# Substitutions in a nanobody against PatD

The target is heterocyst frequency control protein PatD from Tumidithrix elongata.

Target sequence: MTYTQPEERSMGNNQYIFLKEKLEKLKEELGQVSDRDTNSVKHLGQLHSEIQSFFQSQILDIPISSASSELEEKILSYYVELNKQLKLLGVDFTMLQVARNPTTWQQRQQQAIARLSTLISYCEALLEVRF

Starting nanobody, numbered sequentially along the chain: QVQLVESGGGLVQPGGSLRLSCAASGFISGISLRGWYRQAPGKQRELVARFHEALPPYYADSVKGRFTISGDNAKNTVYLQMNSLKPEDTAVYYCNALGTNPPDPFDPDHYWGQGTQVTVSS

Predicted structure:
Amino acid sequence: MTYTQPEERSMGNNQYIFLKEKLEKLKEELGQVSDRDTNSVKHLGQLHSEIQSFFQSQILDIPISSASSELEEKILSYYVELNKQLKLLGVDFTMLQVARNPTTWQQRQQQAIARLSTLISYCEALLEVRF
Amino acid sequence: QVQLVESGGGLVQPGGSLRLSCAASGFISGISLRGWYRQAPGKQRELVARFHEALPPYYADSVKGRFTISGDNAKNTVYLQMNSLKPEDTAVYYCNALGTNPPDPFDPDHYWGQGTQVTVSS
């Protein structure tokens, strides 16, 4: 059976929406943190860890039931890239926690913000890929 | 371009085992998924197994419980361990990789090896 049931489509979209909303909040909060606010950086790192755990358990570990093998291949390619970028985001937060040079800290912050924008765009693409 | 080299095929008796290997070289940074397909004479090529370290592996129903796909990132190699082989498993086995293509990095394309013959004789 290659067709998608309404409730299966709704559940898949809900998980992508939830991921996207969490990433948007993380991006917004990261943009408001200064290099002198180490406790906030640690908190953001904890939020990232929760997002990564959600992605693993609620998206990556769930078998895909799609209408075609071509659609499935495209969705899986997004999953692979999301996984890569979420791991790299973890590295970004680690580097922010240890950076003491303000210029380096700002460079790491801007890199993490850009990575979050990329992650958000992948969620948007997943929400559209069925059509 | 990426190059895929299969090895490990051969002739075995029913119930026997083989381990196929597929080494990737060349431009491998765009490869996302690896897999094995097979094609028996007069039949269409079918997906047997698909692998990525971050995803649950996929197996065709006809091979579940008998075949195991795995990877070794240090060698850029994937393996297909084939146990309890049956005459129905006789086919040319093709290594496969899915990679991204410009200008859409999420419009994956298939890359194929040359194939390796597996023959299970009764």

All structures and binding effects here are computed predictions, not measurements.

## Variant 1: His110 to Arg

In the starting nanobody, the first reference, CDR3 His110 hydrogen-bonds to target Glu73. For the Arg variant, the predicted strength of binding shrinks. No reliable pose emerges to explain why, and His110 stays.

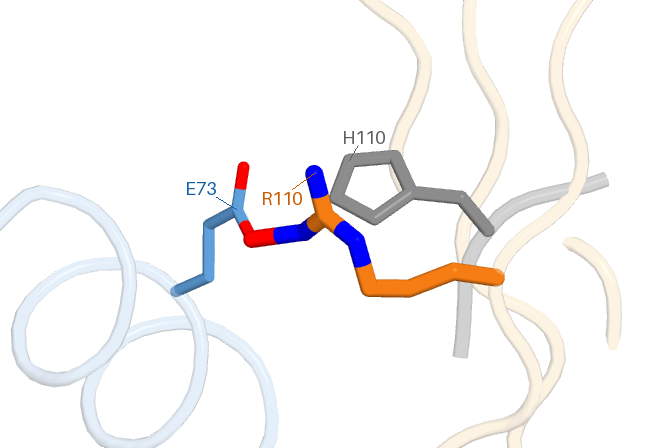
His110 to Arg beside target Glu73, with the old side chain gray, the new one orange and the target blue. Throughout, dashed lines are the polar contacts of just the one model drawn; the text goes by what most predictions agree on, which may be fewer bonds.

## Variant 2: Asp107 to Asn

CDR3 Asp107 has no lasting contact with the target. With Asn in the binder, the computed verdict is improved binding. Asn107 also lacks a stable partner, so contacts do not explain the gain, though removing a negative charge may help near an acidic surface. This becomes the reference.

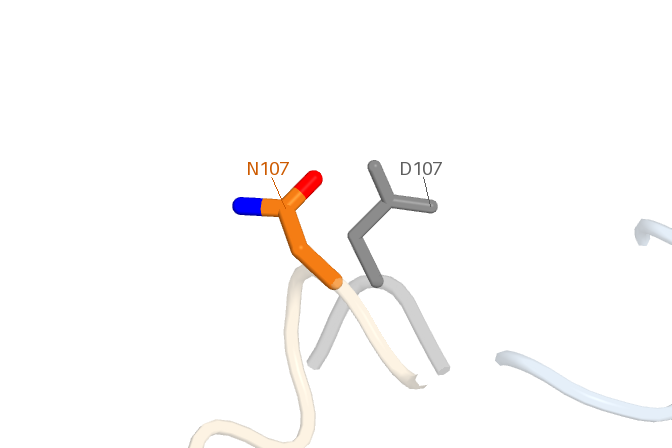
Asp107 to Asn, with no target residue close enough to draw.

## Variant 3: His110 to Arg

With Asn107 in place, binder His110 still hydrogen-bonds to target Glu73. Once Arg replaces it, binding is expected to decrease sharply relative to the reference. The pose is again too uncertain to interpret, and the substitution is dropped.

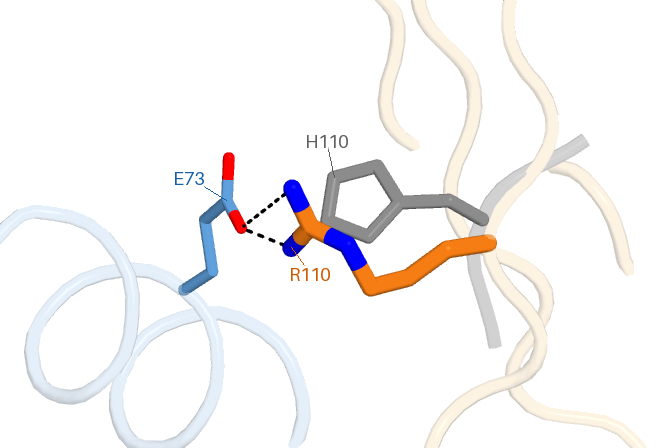
His110 to Arg, shown with target Glu73.

## Variant 4: Phe106 to Gly

CDR3 Phe106 rests against target Tyr78. Once Gly is in the sequence, predicted affinity is higher. Gly106 only grazes target Lys74 and Tyr78, and binder Ser32 leaves target Val80. Since packing is lost, the gain may come from reduced bulk or a freer loop backbone. Gly106 is carried forward.

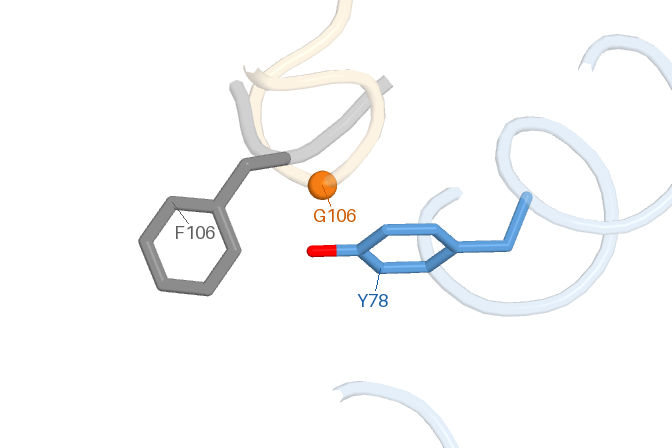
Phe106 to Gly beside target Tyr78.

## Variant 5: Leu33 to Glu, Ala54 to Val

CDR1 Leu33 lies against target Leu76 and Val80, while CDR2 Ala54 brushes target Gln56, Leu60 and Asn83. If Glu33 and Val54 are introduced, binding is predicted to weaken.

Glu33 keeps only Leu76, and Val54 meets Leu60, Val80 and Asn83. The pose shifts, adding contacts elsewhere but breaking the links from binder Tyr37 to target Glu73 and from binder Arg50 to target Glu72 and Leu76. A carboxylate on a hydrophobic patch is a plausible cause, though not isolated. Neither substitution is kept.

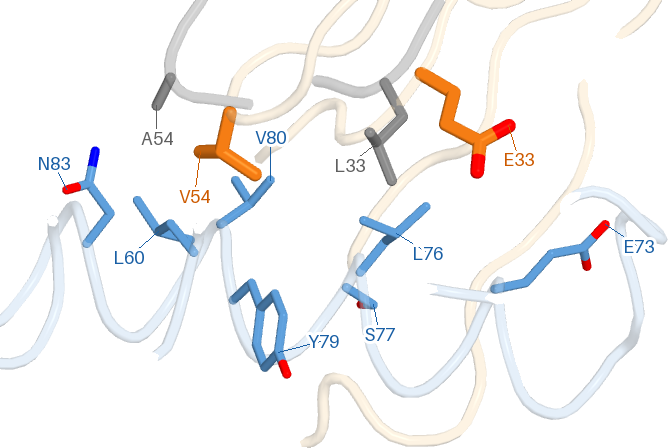
Leu33 to Glu and Ala54 to Val among target residues including Leu60, Leu76, Val80 and Asn83.

## Variant 6: Ala54 to Phe, Pro56 to Arg, Pro105 to Phe

In CDR2, Ala54 skims the target and Pro56 sits against target Asp61. CDR3 Pro105 contacts target Ser77, Tyr78, Glu81 and Tyr122. For this triple variant, modelled binding strength shrinks greatly.

Phe54 meets target Leu60, Val80 and Asn83, Arg56 hardly reaches Asp61, and Phe105 keeps the same partners. Losing the prolines may loosen the loops, or the rings may be too bulky. The reference stands.

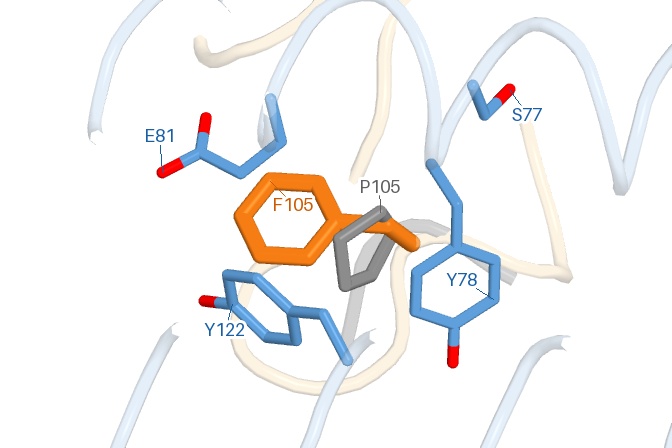
Pro105 to Phe with target Ser77, Tyr78, Glu81 and Tyr122.

## Variant 7: Leu33 to Ile

CDR1 Leu33 covers target Leu76 and Val80. With Ile in the binder, the computed verdict is roughly steady binding. Ile33 covers the same pair, suggesting that either aliphatic shape serves. Binder Gly106 gains a backbone hydrogen bond to target Tyr78, while binder Leu55 leaves target Leu60. Leu33 stays.

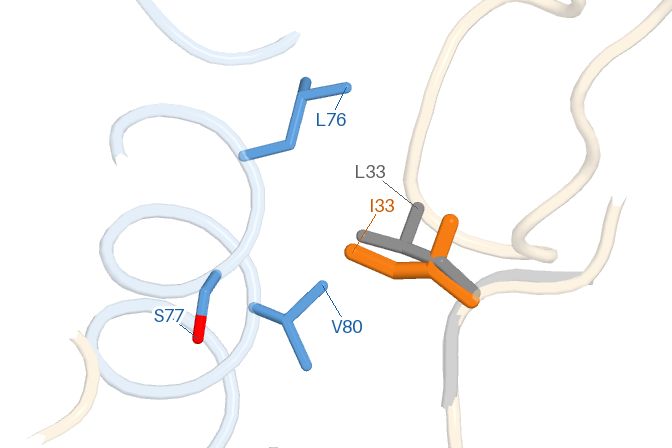
Leu33 to Ile with target Leu76, Ser77 and Val80.

## Variant 8: Gly99 to Val, His110 to Arg

In CDR3, Gly99 has no stable target contact and His110 hydrogen-bonds to target Glu73. With both substitutions, binding is expected to increase relative to the reference.

Arg110 now forms a salt bridge with Glu73, while Val99 finds no lasting partner. Binder Asn107 gains a hydrogen bond to target Lys74, although some packing against target Ser77 and Val80 goes. Given its earlier losses, Arg110 seems to depend on loop context, perhaps supplied by Val99, Gly106 or both. The pair joins the reference.

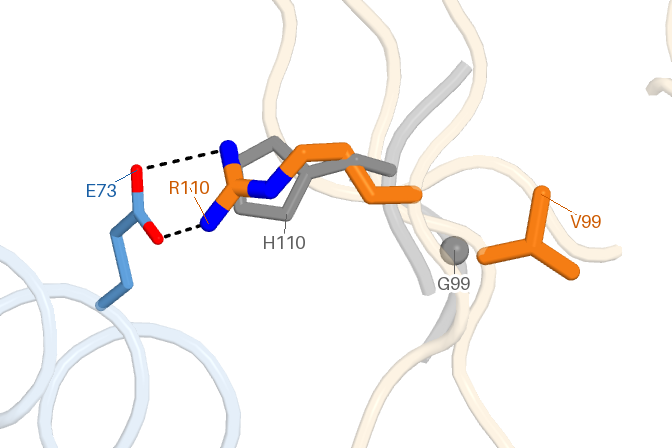
Gly99 to Val and His110 to Arg with target Glu73.

## Variant 9: Ser29 to Lys

CDR1 Ser29 lightly touches target Lys84. Once Lys is in the sequence, predicted affinity is essentially unchanged. Lys29 holds no persistent contact, so the position appears peripheral. Ser29 stays.

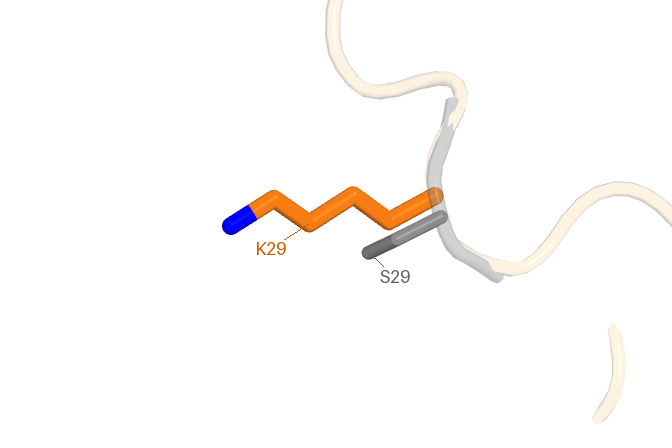
Ser29 to Lys, with no target residue near enough to show.

## Variant 10: Leu55 to Gln

CDR2 Leu55 leans on target Leu76. If Gln is introduced, binding is predicted to weaken greatly.

Gln55 hydrogen-bonds to the backbone of target Leu60 and Ile62 and contacts target Ile64 and Leu76. Its neighbors also gain contacts, while binder Asn107 loses target Lys74. The new bonds probably fail to repay the cost of stripping water from an amide in hydrophobic surroundings. Leu55 stays.

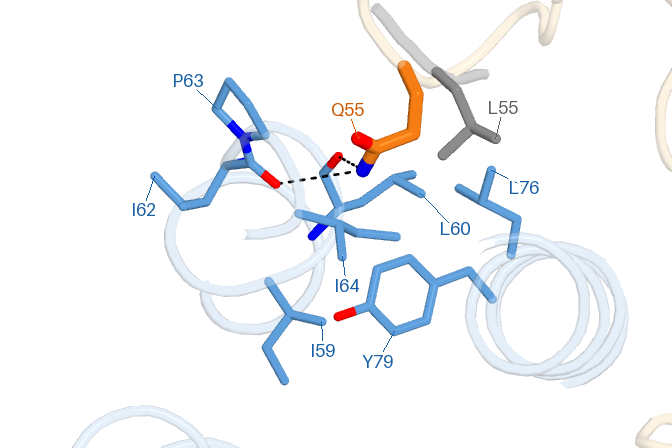
Leu55 to Gln among target residues including Leu60, Ile62, Ile64 and Leu76.

## Variant 11: Arg50 to Val, Pro102 to Tyr

CDR2 Arg50 forms a salt bridge with target Glu72 and lies along target Leu76. CDR3 Pro102 makes a backbone hydrogen bond to target Tyr122. For this variant, predicted binding strength shrinks steeply.

Val50 retains Leu76, and Tyr102 meets target Glu81, Gln85 and Thr118. Other contacts rearrange, with binder Leu55 and Pro56 losing their previous partners. The missing salt bridge is a likely cause, but Tyr102 may share the blame. Both are dropped.

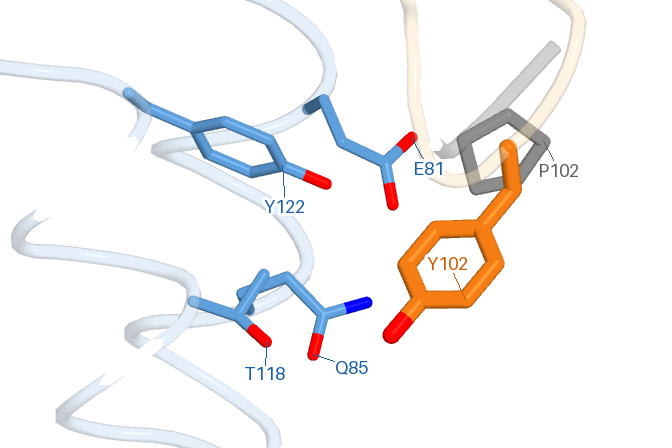
Pro102 to Tyr with target Glu81, Gln85, Thr118 and Tyr122.

## Variant 12: Gly106 to Ile

In the current reference, CDR3 Gly106 makes a backbone hydrogen bond to target Lys74. With Ile in the binder, the computed verdict is much worse binding. Ile106 presses against target Lys74 and Tyr78, but the hydrogen bonds from binder positions 106 and 107 disappear. As with Phe, a large side chain may hinder the favored loop shape. Gly106 stays.

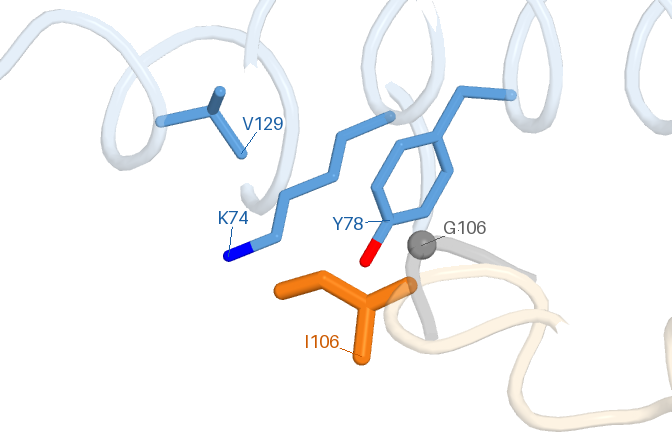
Gly106 to Ile with target Lys74, Tyr78 and Val129.

## Variant 13: Leu55 to Ile

CDR2 Leu55 contacts target Leu76. For the Ile variant, binding is expected to stay about level with the reference. Ile55 reaches target Leu60 as well as Leu76, while binder Asn107 loses target Lys74. Unlike Gln, Ile preserves the hydrophobic character, which probably explains the tolerance. The reference is unchanged.

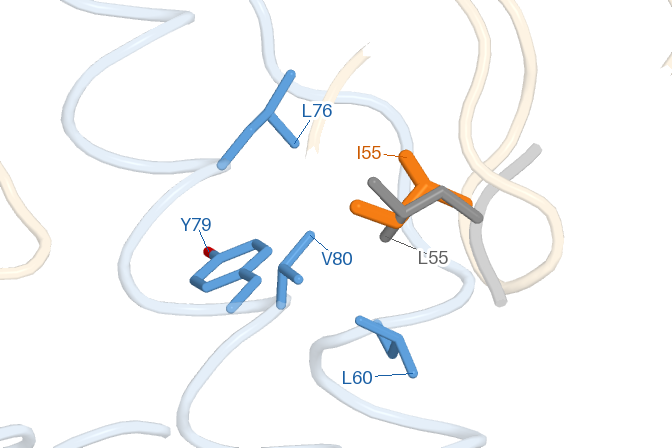
Leu55 to Ile with target Leu60, Leu76, Tyr79 and Val80.

## Variant 14: Ile28 to Thr, Ile31 to Asp, Thr100 to Ile

CDR1 Ile28 and Ile31 have no stable target partners, and CDR3 Thr100 just reaches target Glu81. Once all three substitutions are in the sequence, predicted affinity is higher.

Asp31 forms a salt bridge with target Lys84, despite the nearby negative charge of Glu81. Ile100 settles against target Ser77 and Val80, and Thr28 remains unengaged. Binder Leu33 regains Val80 and binder Pro102 meets Glu81, while binder Asn107 loses target Lys74. Charge pairing and added packing may both contribute, but neither is isolated. All three are carried forward.

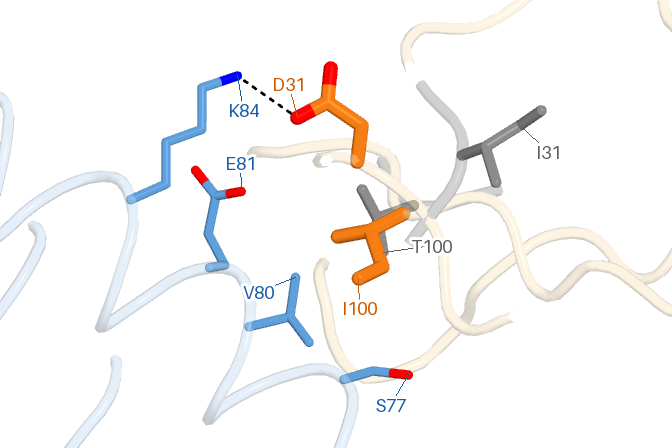
Ile31 to Asp and Thr100 to Ile with target Ser77, Val80, Glu81 and Lys84.

## Variant 15: Asp31 to Trp, Arg50 to Ala

CDR1 Asp31 pairs with target Lys84, and CDR2 Arg50 engages target Glu72 and Leu76. If Trp31 and Ala50 are introduced, modelled binding weakens greatly.

Trp31 finds no lasting contact, and Ala50 scarcely reaches Leu76. Binder Leu33 leaves target Val80 and binder Leu55 trades Leu76 for target Leu60. Losing both salt bridges probably outweighs new contacts between framework Leu47 and target Ser69. The reference stands.

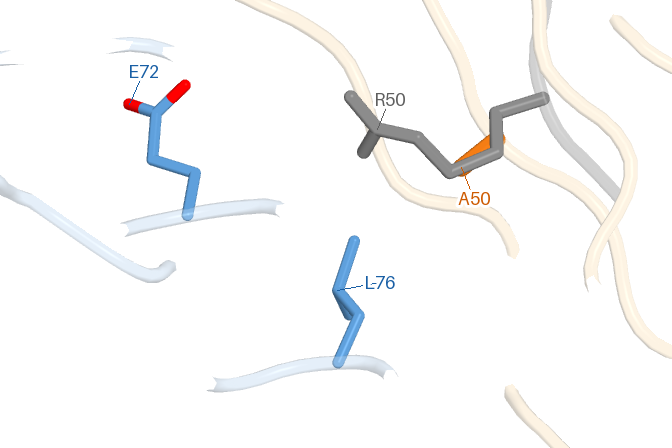
Arg50 to Ala with target Glu72 and Leu76.

## Variant 16: Leu33 to Asn, Leu55 to Pro, Asp104 to Asn

CDR1 Leu33 covers target Leu76 and Val80, CDR2 Leu55 covers target Leu76 and Tyr79, and CDR3 Asp104 grazes target Tyr78. For this variant, predicted binding strength shrinks sharply.

Asn33 and Pro55 make only glancing contacts, and Asn104 has no steady partner. The pose moves, and binder His52 leaves target Val80. Lost hydrophobic packing is the likeliest explanation, though the individual effects cannot be separated. None is kept.

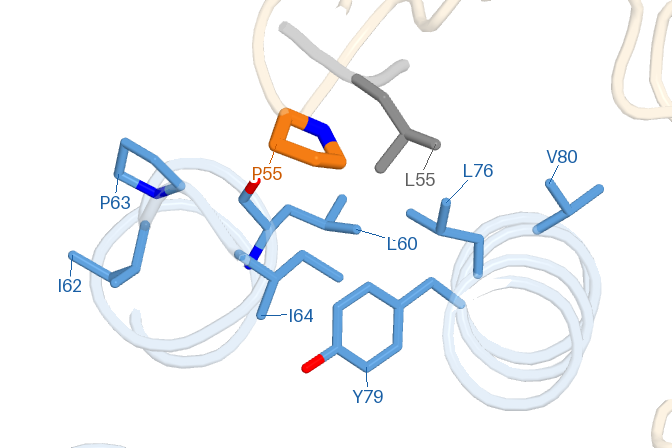
Leu55 to Pro among target residues including Leu60, Leu76, Tyr79 and Val80.

## The final design and what the predictions favor

Variant 14 is the best overall, with far better predicted binding than the start. It carries Ile28 to Thr, Ile31 to Asp, Gly99 to Val, Thr100 to Ile, Phe106 to Gly, Asp107 to Asn and His110 to Arg.

Final sequence: QVQLVESGGGLVQPGGSLRLSCAASGFTSGDSLRGWYRQAPGKQRELVARFHEALPPYYADSVKGRFTISGDNAKNTVYLQMNSLKPEDTAVYYCNALVINPPDPGNPDRYWGQGTQVTVSS

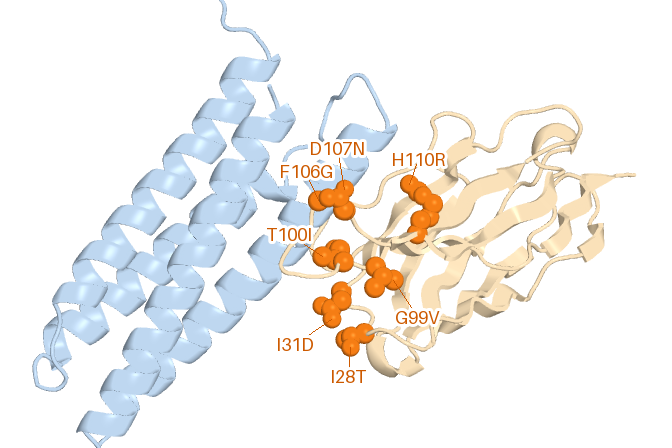
The final complex, with the target pale blue, the binder pale orange and side chains that differ from the start as orange spheres.

The predictions favor hydrophobic cover for the helical target patch of Leu76, Tyr79 and Val80. Leu or Ile serves at binder positions 33 and 55, joined in the final design by His52 and Ile100. Complementary charges surround this patch: binder Arg50 with target Glu72, binder Asp31 with target Lys84 and, given a suitable CDR3 context, binder Arg110 with target Glu73. CDR3 does best with Gly at 106 and Asn over Asp at 107, while its Pro105 rests against target Tyr78, Glu81 and Tyr122.

The clearest things to avoid in the binder are a polar side chain like Gln at 55 and bulk at 106, even when they add contacts. Combined substitutions also argue, less directly, against polar residues at 33, removing Arg50, enlarging Ala54 and replacing the interface prolines.